Q: What is the target?

A: It is the bifunctional 3-hydroxyacyl-CoA dehydrogenase/thioesterase of Kiritimatiella glycovorans, or possibly one domain of it. Every structure and outcome here is a computed prediction, untested by experiment.

Q: The target sequence is: MSGDRWDIPEEWAWSMEVEVRVTDLNYGGHVGNVVFLAYLQEARERFLREHGLAEADVGGGAGLIMTEAHVRYSGEVFLDDRLTVSIAVDHLRRARFDFVYRVSAAGGREVARARTVMAVFDYRARKLRPIPPELRALNTP

The starting design, a 67-residue minibinder, is: SLEILDAELVEDTDNRKTFVVEAKDENGEYYYYIVYLLRDEDGEEEIRIVLVKEEEALELFEKVAQQ

Backbone model:
């Protein structure tokens, strides 16, 4: 079911906790919408590192470029909230795939869903490359 | 990991704010994005970010600077 932007998997590949900091807050005293992008970026990097990869290096001189990001907000987050950012790989194409995310607070309350479209890019050749096998193996059925 | 170097508001309506953004990665490579901050009819908020060509982004930066 990879046709709906907001579809999420039944099981997540990986999760991390994030503690909200004062510097994450906007003028209204809650986490700013743009700050969630930083949480997603952290989740991508740490997830890849768990598998011996990095956003800058997924093998063979290639890295990942984010070509799109979509975030839908469904709840506010405040100082001292602990968040869980869950991530999975979805929608594999030849040279592109999606990361899908769920951000939840205490008690499993969903505060955001997201999807980032990633492209595998060869920095030296300056062109797209097929998704490497090691990265394809991270796909969540 | 991207460092935001510049961002300019291009459009601001009741249900949409649009920014053009210049960013740089740790390798010194430049990337340009259009960022949409959206509010739907039910008041739900979304962000949409799209990578664009440098030429397109620079035209928008210049247009805003001349206003």

Where do they meet?

A: Mainly along a target strand, where the binder's fourth strand pairs up as in a β-sheet. Binder E45, I47, I49 and L51 make backbone hydrogen bonds with target Y73, V71, A69 and T67, respectively. The two isoleucines also reach a target helix carrying N33, V34 and L37, while the binder's third strand meets target I65, M66 and R126.

Q: With the starting design as the current lead, is the effect of I49L+L51V on affinity positive, negative or null?

A: Strongly negative, by prediction. On the fourth strand, I49 rests against target L37 and A69, and L51 against target T67. The mutant cannot be placed reliably on the target. Both swaps keep hydrophobic side chains, so shape may matter, though neither can be blamed alone.

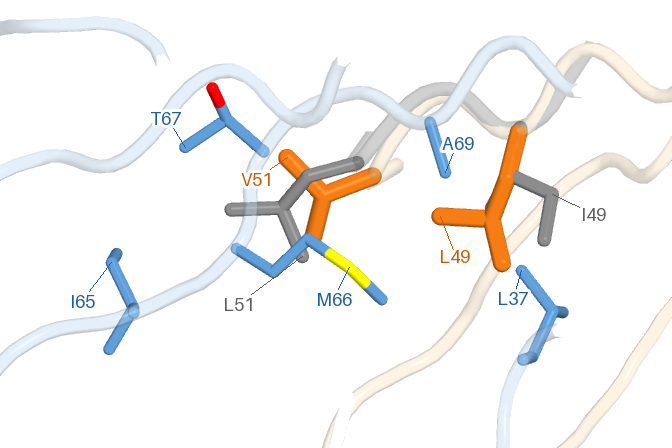
I49L+L51V near target L37, T67 and A69, with old side chains gray, new ones orange and target residues blue. The close-ups each come from a single predicted structure, whose polar contacts are dashed; a bond that most other predictions lack is treated as absent in the text.

Q: Does Y33L reduce the binder's affinity?

A: Yes, predicted affinity falls sharply. Y33, on the third strand, lies against target M66 and hydrogen-bonds to its backbone. Leucine lacks both the ring and the hydroxyl, which may be why no convincing complex emerges.

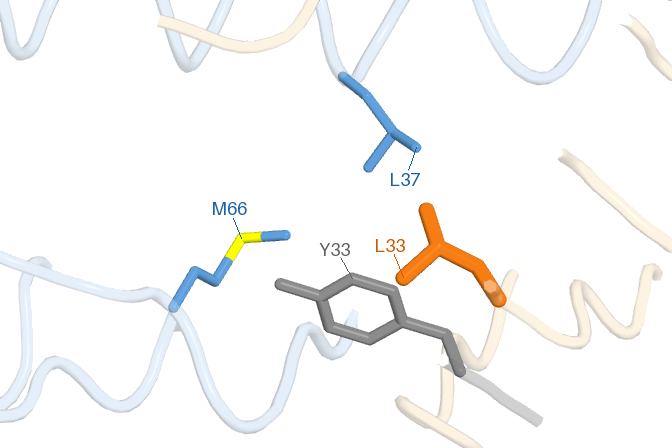
Y33L beside target L37 and M66.

Q: Does the S1A mutant hold onto the target as well as before?

A: Yes, about as well in the model. Serine and alanine alike only graze target Q41 from the binder's N-terminus, so the hydroxyl seems dispensable. The swap is not kept.

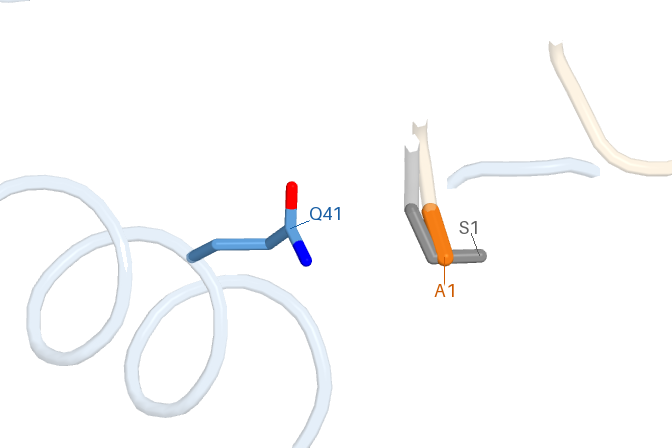
S1A beside target Q41.

Q: Does E29Q bind more tightly or more loosely than the current lead?

A: Neither, as predicted binding is similar. E29, on the third strand, forms a salt bridge with target R126, whereas neutral glutamine makes no lasting contact. The bridge apparently adds little, perhaps because water competes for both charges. E29 stays.

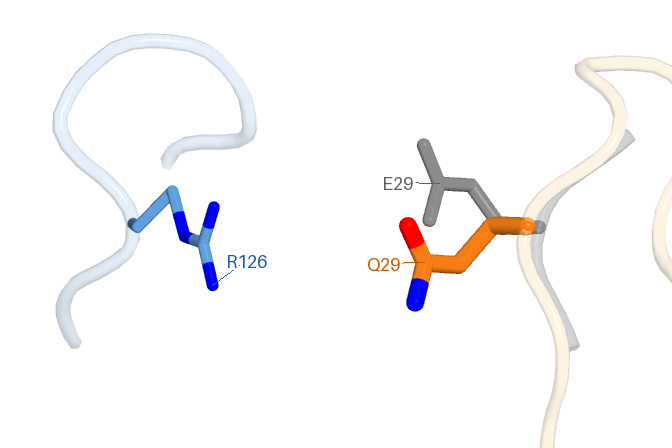
E29Q beside target R126.

Q: Does I47M+I49V enhance binding?

A: Yes, it enhances predicted binding and becomes the current lead. The flexible M47 keeps isoleucine's packing against target N33, V34 and Y73 and adds L37 and V71. The smaller V49 still meets target L37 and A69, and both positions retain their strand pairing. Elsewhere, binder S1 and L2 gain backbone hydrogen bonds to target E55 and Q41, and binder E45 settles against target Y73. This mutant cannot apportion credit between the swaps.

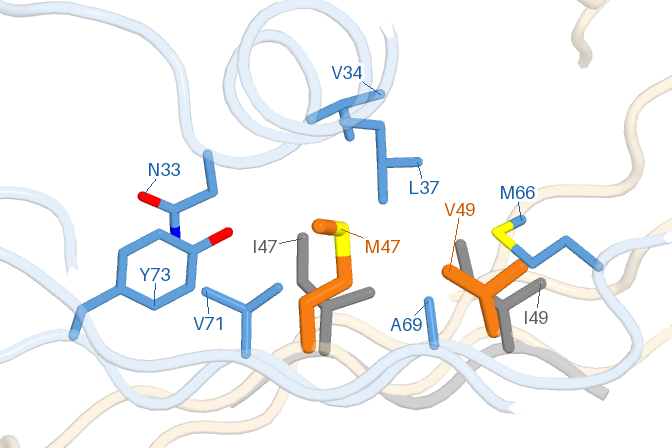
I47M+I49V among target N33, V34, L37, A69, V71 and Y73.

Q: Is the effect of L2S+L51Q positive, negative or null?

A: Negative for predicted affinity, so both are dropped. The binder's N-terminal loop loses its hydrogen bonds to target Q41 and E55, while Q51 keeps leucine's pairing and packing with target T67. The loop's lost contacts could be responsible, but so could a polar side chain at 51.

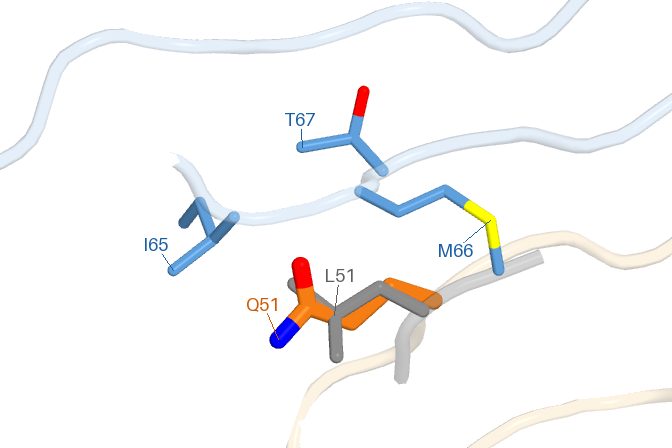
L51Q beside target I65, M66 and T67.

Q: Does E44Q+R48V reduce affinity?

A: No, computed affinity increases, and this becomes the current lead. Both swaps are on the fourth strand. E44 has no stable contact, but Q44 lies against target R72 and hydrogen-bonds to the backbone of target Y73. V48 keeps arginine's packing against target H70 while removing a positive charge near target R5. New contacts, less repulsion or both could explain the gain.

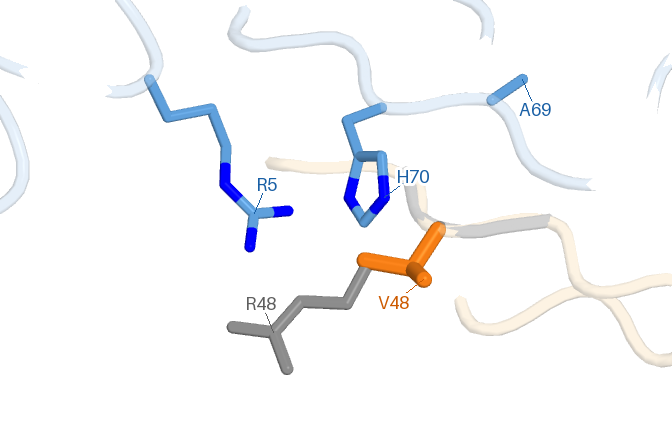
R48V near target R5, A69 and H70.

Q: Does the M47I mutant hold on as well as before?

A: No, it is predicted to hold less well, so M47 stays. Isoleucine preserves the backbone bond to target V71 but gives up packing against target L37 and V71. It seems a poorer fit here, possibly because it branches close to the backbone.

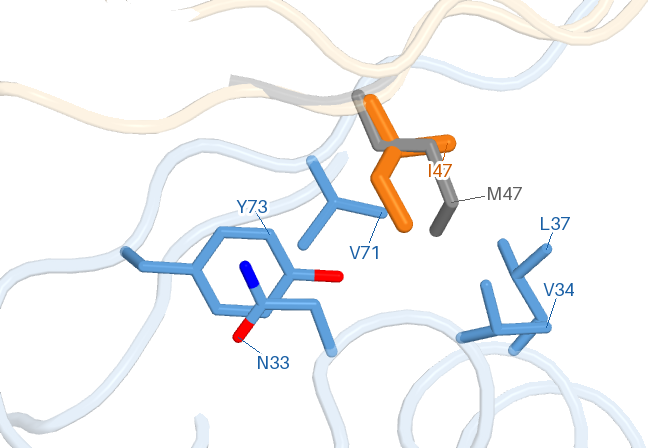
M47I among target N33, V34, L37, V71 and Y73.

Q: Does Q44E+M47I bind more tightly or more loosely than the current lead?

A: Far more loosely, the model predicts. Position 47 sheds the same packing as before, while E44 loses the hydrogen bond and only brushes target R72 and Y73. Binder E45 also stops packing against Y73. The drop exceeds that of M47I alone, suggesting that the amide of Q44, which can donate a hydrogen bond, contributes.

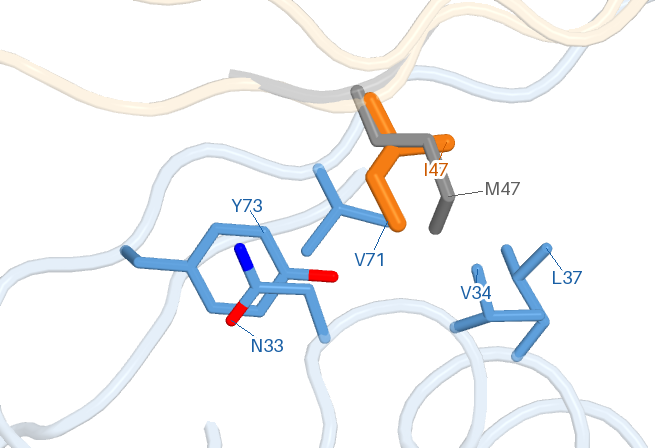
The M47I swap near target N33, V34, L37, V71 and Y73.

Q: Does Y33V enhance binding?

A: No, it greatly reduces predicted binding. The short valine loses tyrosine's hold on target M66. Binder Y31, E45 and M47 also lose contacts with target I65, N33 and V71, respectively, although M47 keeps its backbone bond. New packing of binder E46 against target W6 and binder V50 against target E68 does not compensate. Y33 may help position the whole interface.

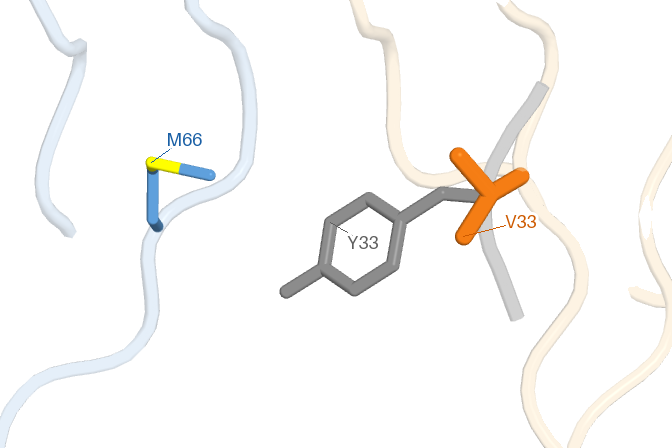
Y33V beside target M66.

Q: Is the effect of E45K+M47R positive, negative or null?

A: Strongly negative in the prediction, with no reliable bound arrangement. In the current lead, binder E45 hydrogen-bonds to target N33, and M47 sits among the largely hydrophobic target V34, L37, V71 and Y73. Positive charges plausibly suit neither spot, but their effects cannot be separated.

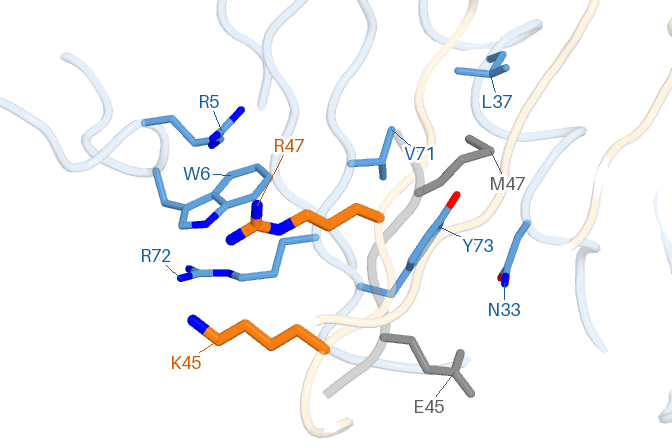
E45K+M47R near target R5, N33, L37, V71, R72 and Y73.

Q: Does M47F+L51M reduce affinity?

A: Yes, modelled affinity drops steeply. F47 retains its backbone bond but packs only against target Y73, losing the helix. M51 adds target I65 to its contact with T67. Meanwhile, binder Y33 loses its packing with target M66, and binder E45 its bond to N33 and packing with Y73. The rigid ring may fit poorly, though M51 could share the blame.

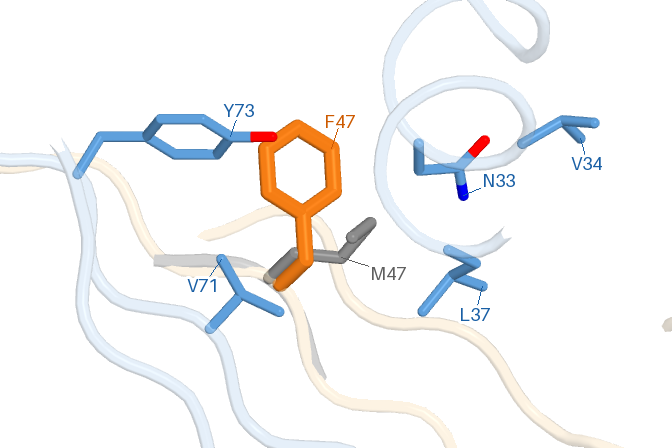
M47F among target N33, V34, L37, V71 and Y73.

Q: Does the M47A mutant still hold on as well?

A: Yes, it is expected to hold about as well, though M47 stays in the current lead. Alanine keeps the backbone bond and packs against target V71 and Y73 without reaching the helix. Lost contacts alone therefore do not explain isoleucine's result. Avoiding an awkward shape may matter more than filling this space.

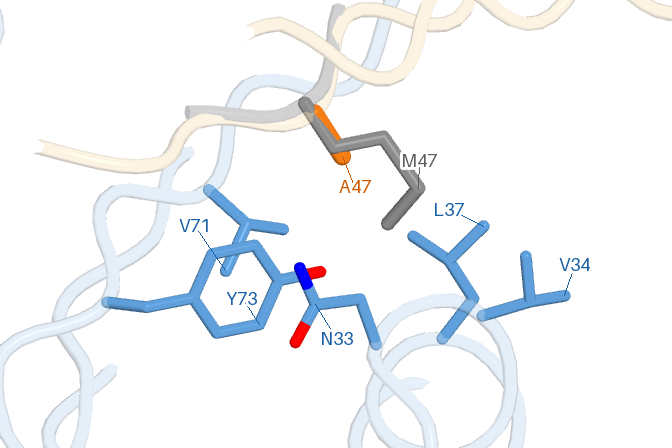
M47A among target N33, V34, L37, V71 and Y73.

Q: Does E46R+M47I bind more tightly or more loosely?

A: More loosely, by prediction. On the fourth strand, R46 lies against target R72 as glutamate does. I47 again forfeits packing with target L37 and V71, and binder E45 with target Y73. M47I alone is also a setback, so the charge reversal has no clear effect of its own.

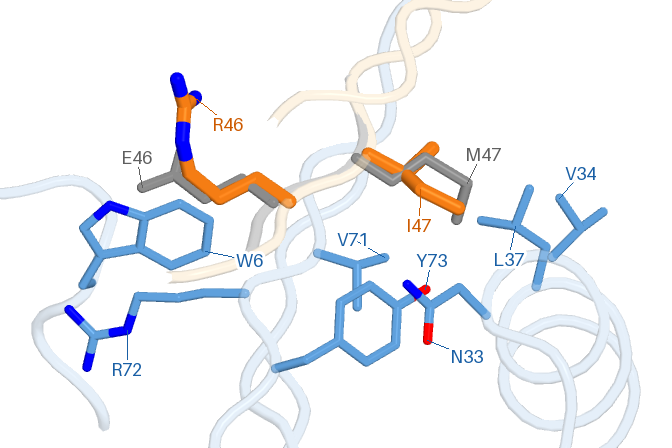
E46R+M47I near target W6, L37, V71, R72 and Y73.

Q: Does V49N+L51S enhance binding?

A: No, predicted binding is much weaker, and the binder's placement becomes uncertain. V49 and L51 cover target L37, A69 and T67 while pairing with the target strand. Asparagine and serine are polar and less inclined to form strands, so both packing and pairing may suffer.

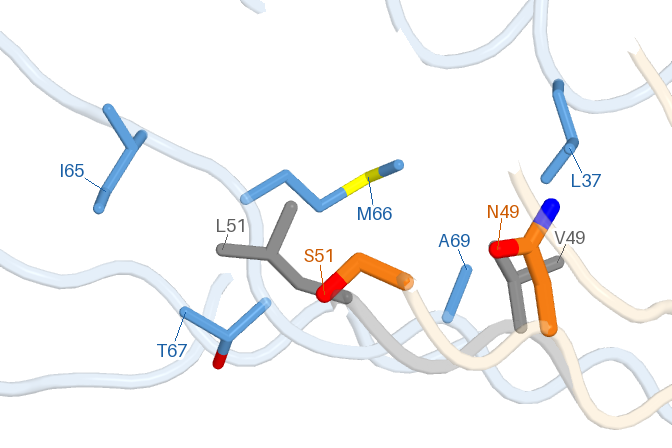
V49N+L51S near target L37, T67 and A69.

Q: Is the effect of A7M positive, negative or null?

A: Positive for predicted affinity, making this the current lead. A7, on the binder's first strand, has no persistent target contact, whereas methionine reaches V34 on the target helix. The longer side chain probably extends the hydrophobic interface.

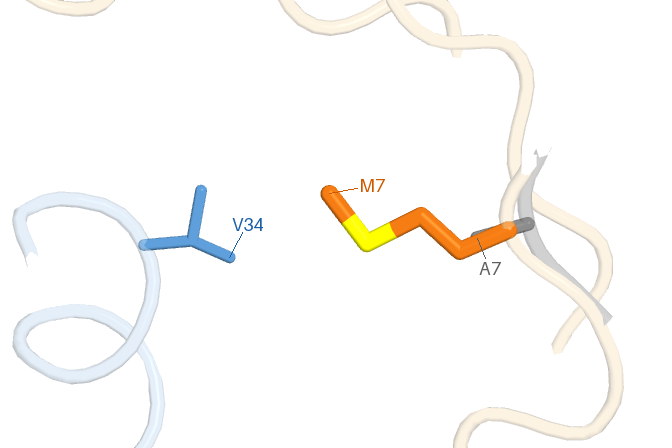
A7M beside target V34.

Q: Does L5I+N27F reduce affinity?

A: No, computed affinity seems steady, and neither swap is kept. Position 5, on the first strand, makes no regular target contact either way. In a binder loop, N27 skims target A56 and Y123, while F27 rests against A56 without evident benefit.

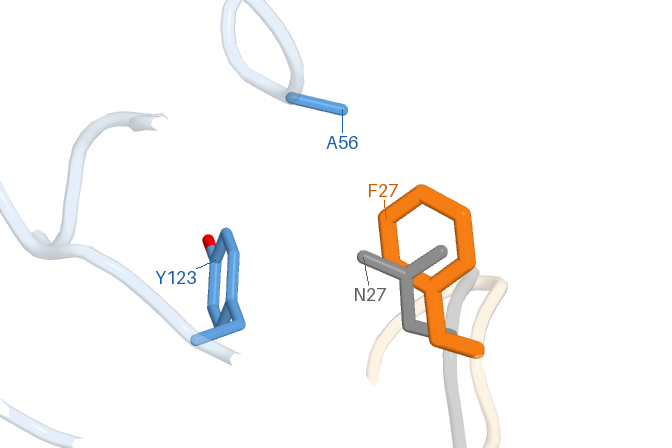
N27F near target A56 and Y123.

Q: Does the A57G mutant hold on as well as before?

A: Yes, about as well in the prediction. Position 57 is in the binder's helix, and neither residue engages the target. Glycine can destabilize helices, but no cost shows here. A57 stays.

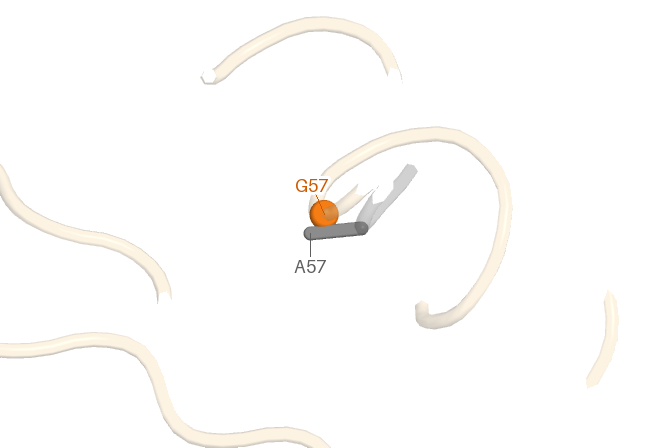
A57G, with no target residue close enough to be drawn.

Q: Which design comes out best overall?

A: The one carrying A7M+E44Q+I47M+R48V+I49V. It is predicted to bind far better than the start, with a confidently modelled interface.

Its sequence is: SLEILDMELVEDTDNRKTFVVEAKDENGEYYYYIVYLLRDEDGQEEMVVVLVKEEEALELFEKVAQQ

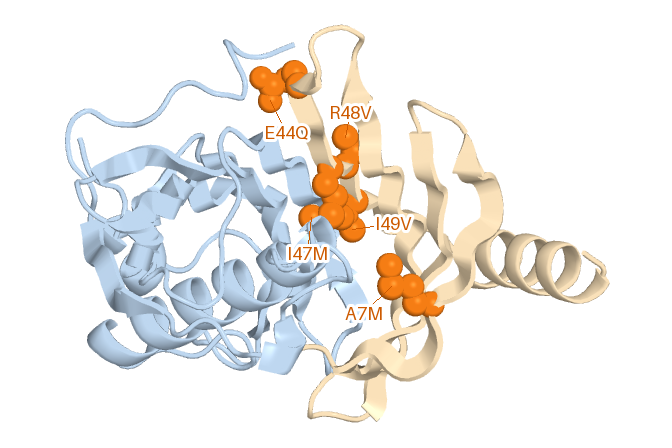
The whole final complex, with the target pale blue, the binder pale orange and side chains that differ from the start as orange spheres.

Q: What does this target want from a binder?

A: The predictions favor a strand that pairs with target T67 through Y73, using binder positions 45, 47, 49 and 51. They favor methionine at 47, with alanine about as good, and hydrophobic residues at 49 and 51, here valine and leucine. The best design keeps binder E45 bonded to target N33 and has a neutral glutamine at 44 near target R72. Its valine at 48 avoids a like charge near target R5, though that benefit is never isolated. Beyond this strand, the predictions favor tyrosine at 33 against target M66 and methionine at 7 against target V34.

They disfavor leucine or valine at 33 and isoleucine at 47. Judging only from paired swaps, they also disfavor glutamate at 44, positive charges at 45 and 47, phenylalanine at 47, and polar residues at 49 and 51. Even leucine at 49 with valine at 51 fares badly, so those side chains appear to need a suitable shape as well as hydrophobicity.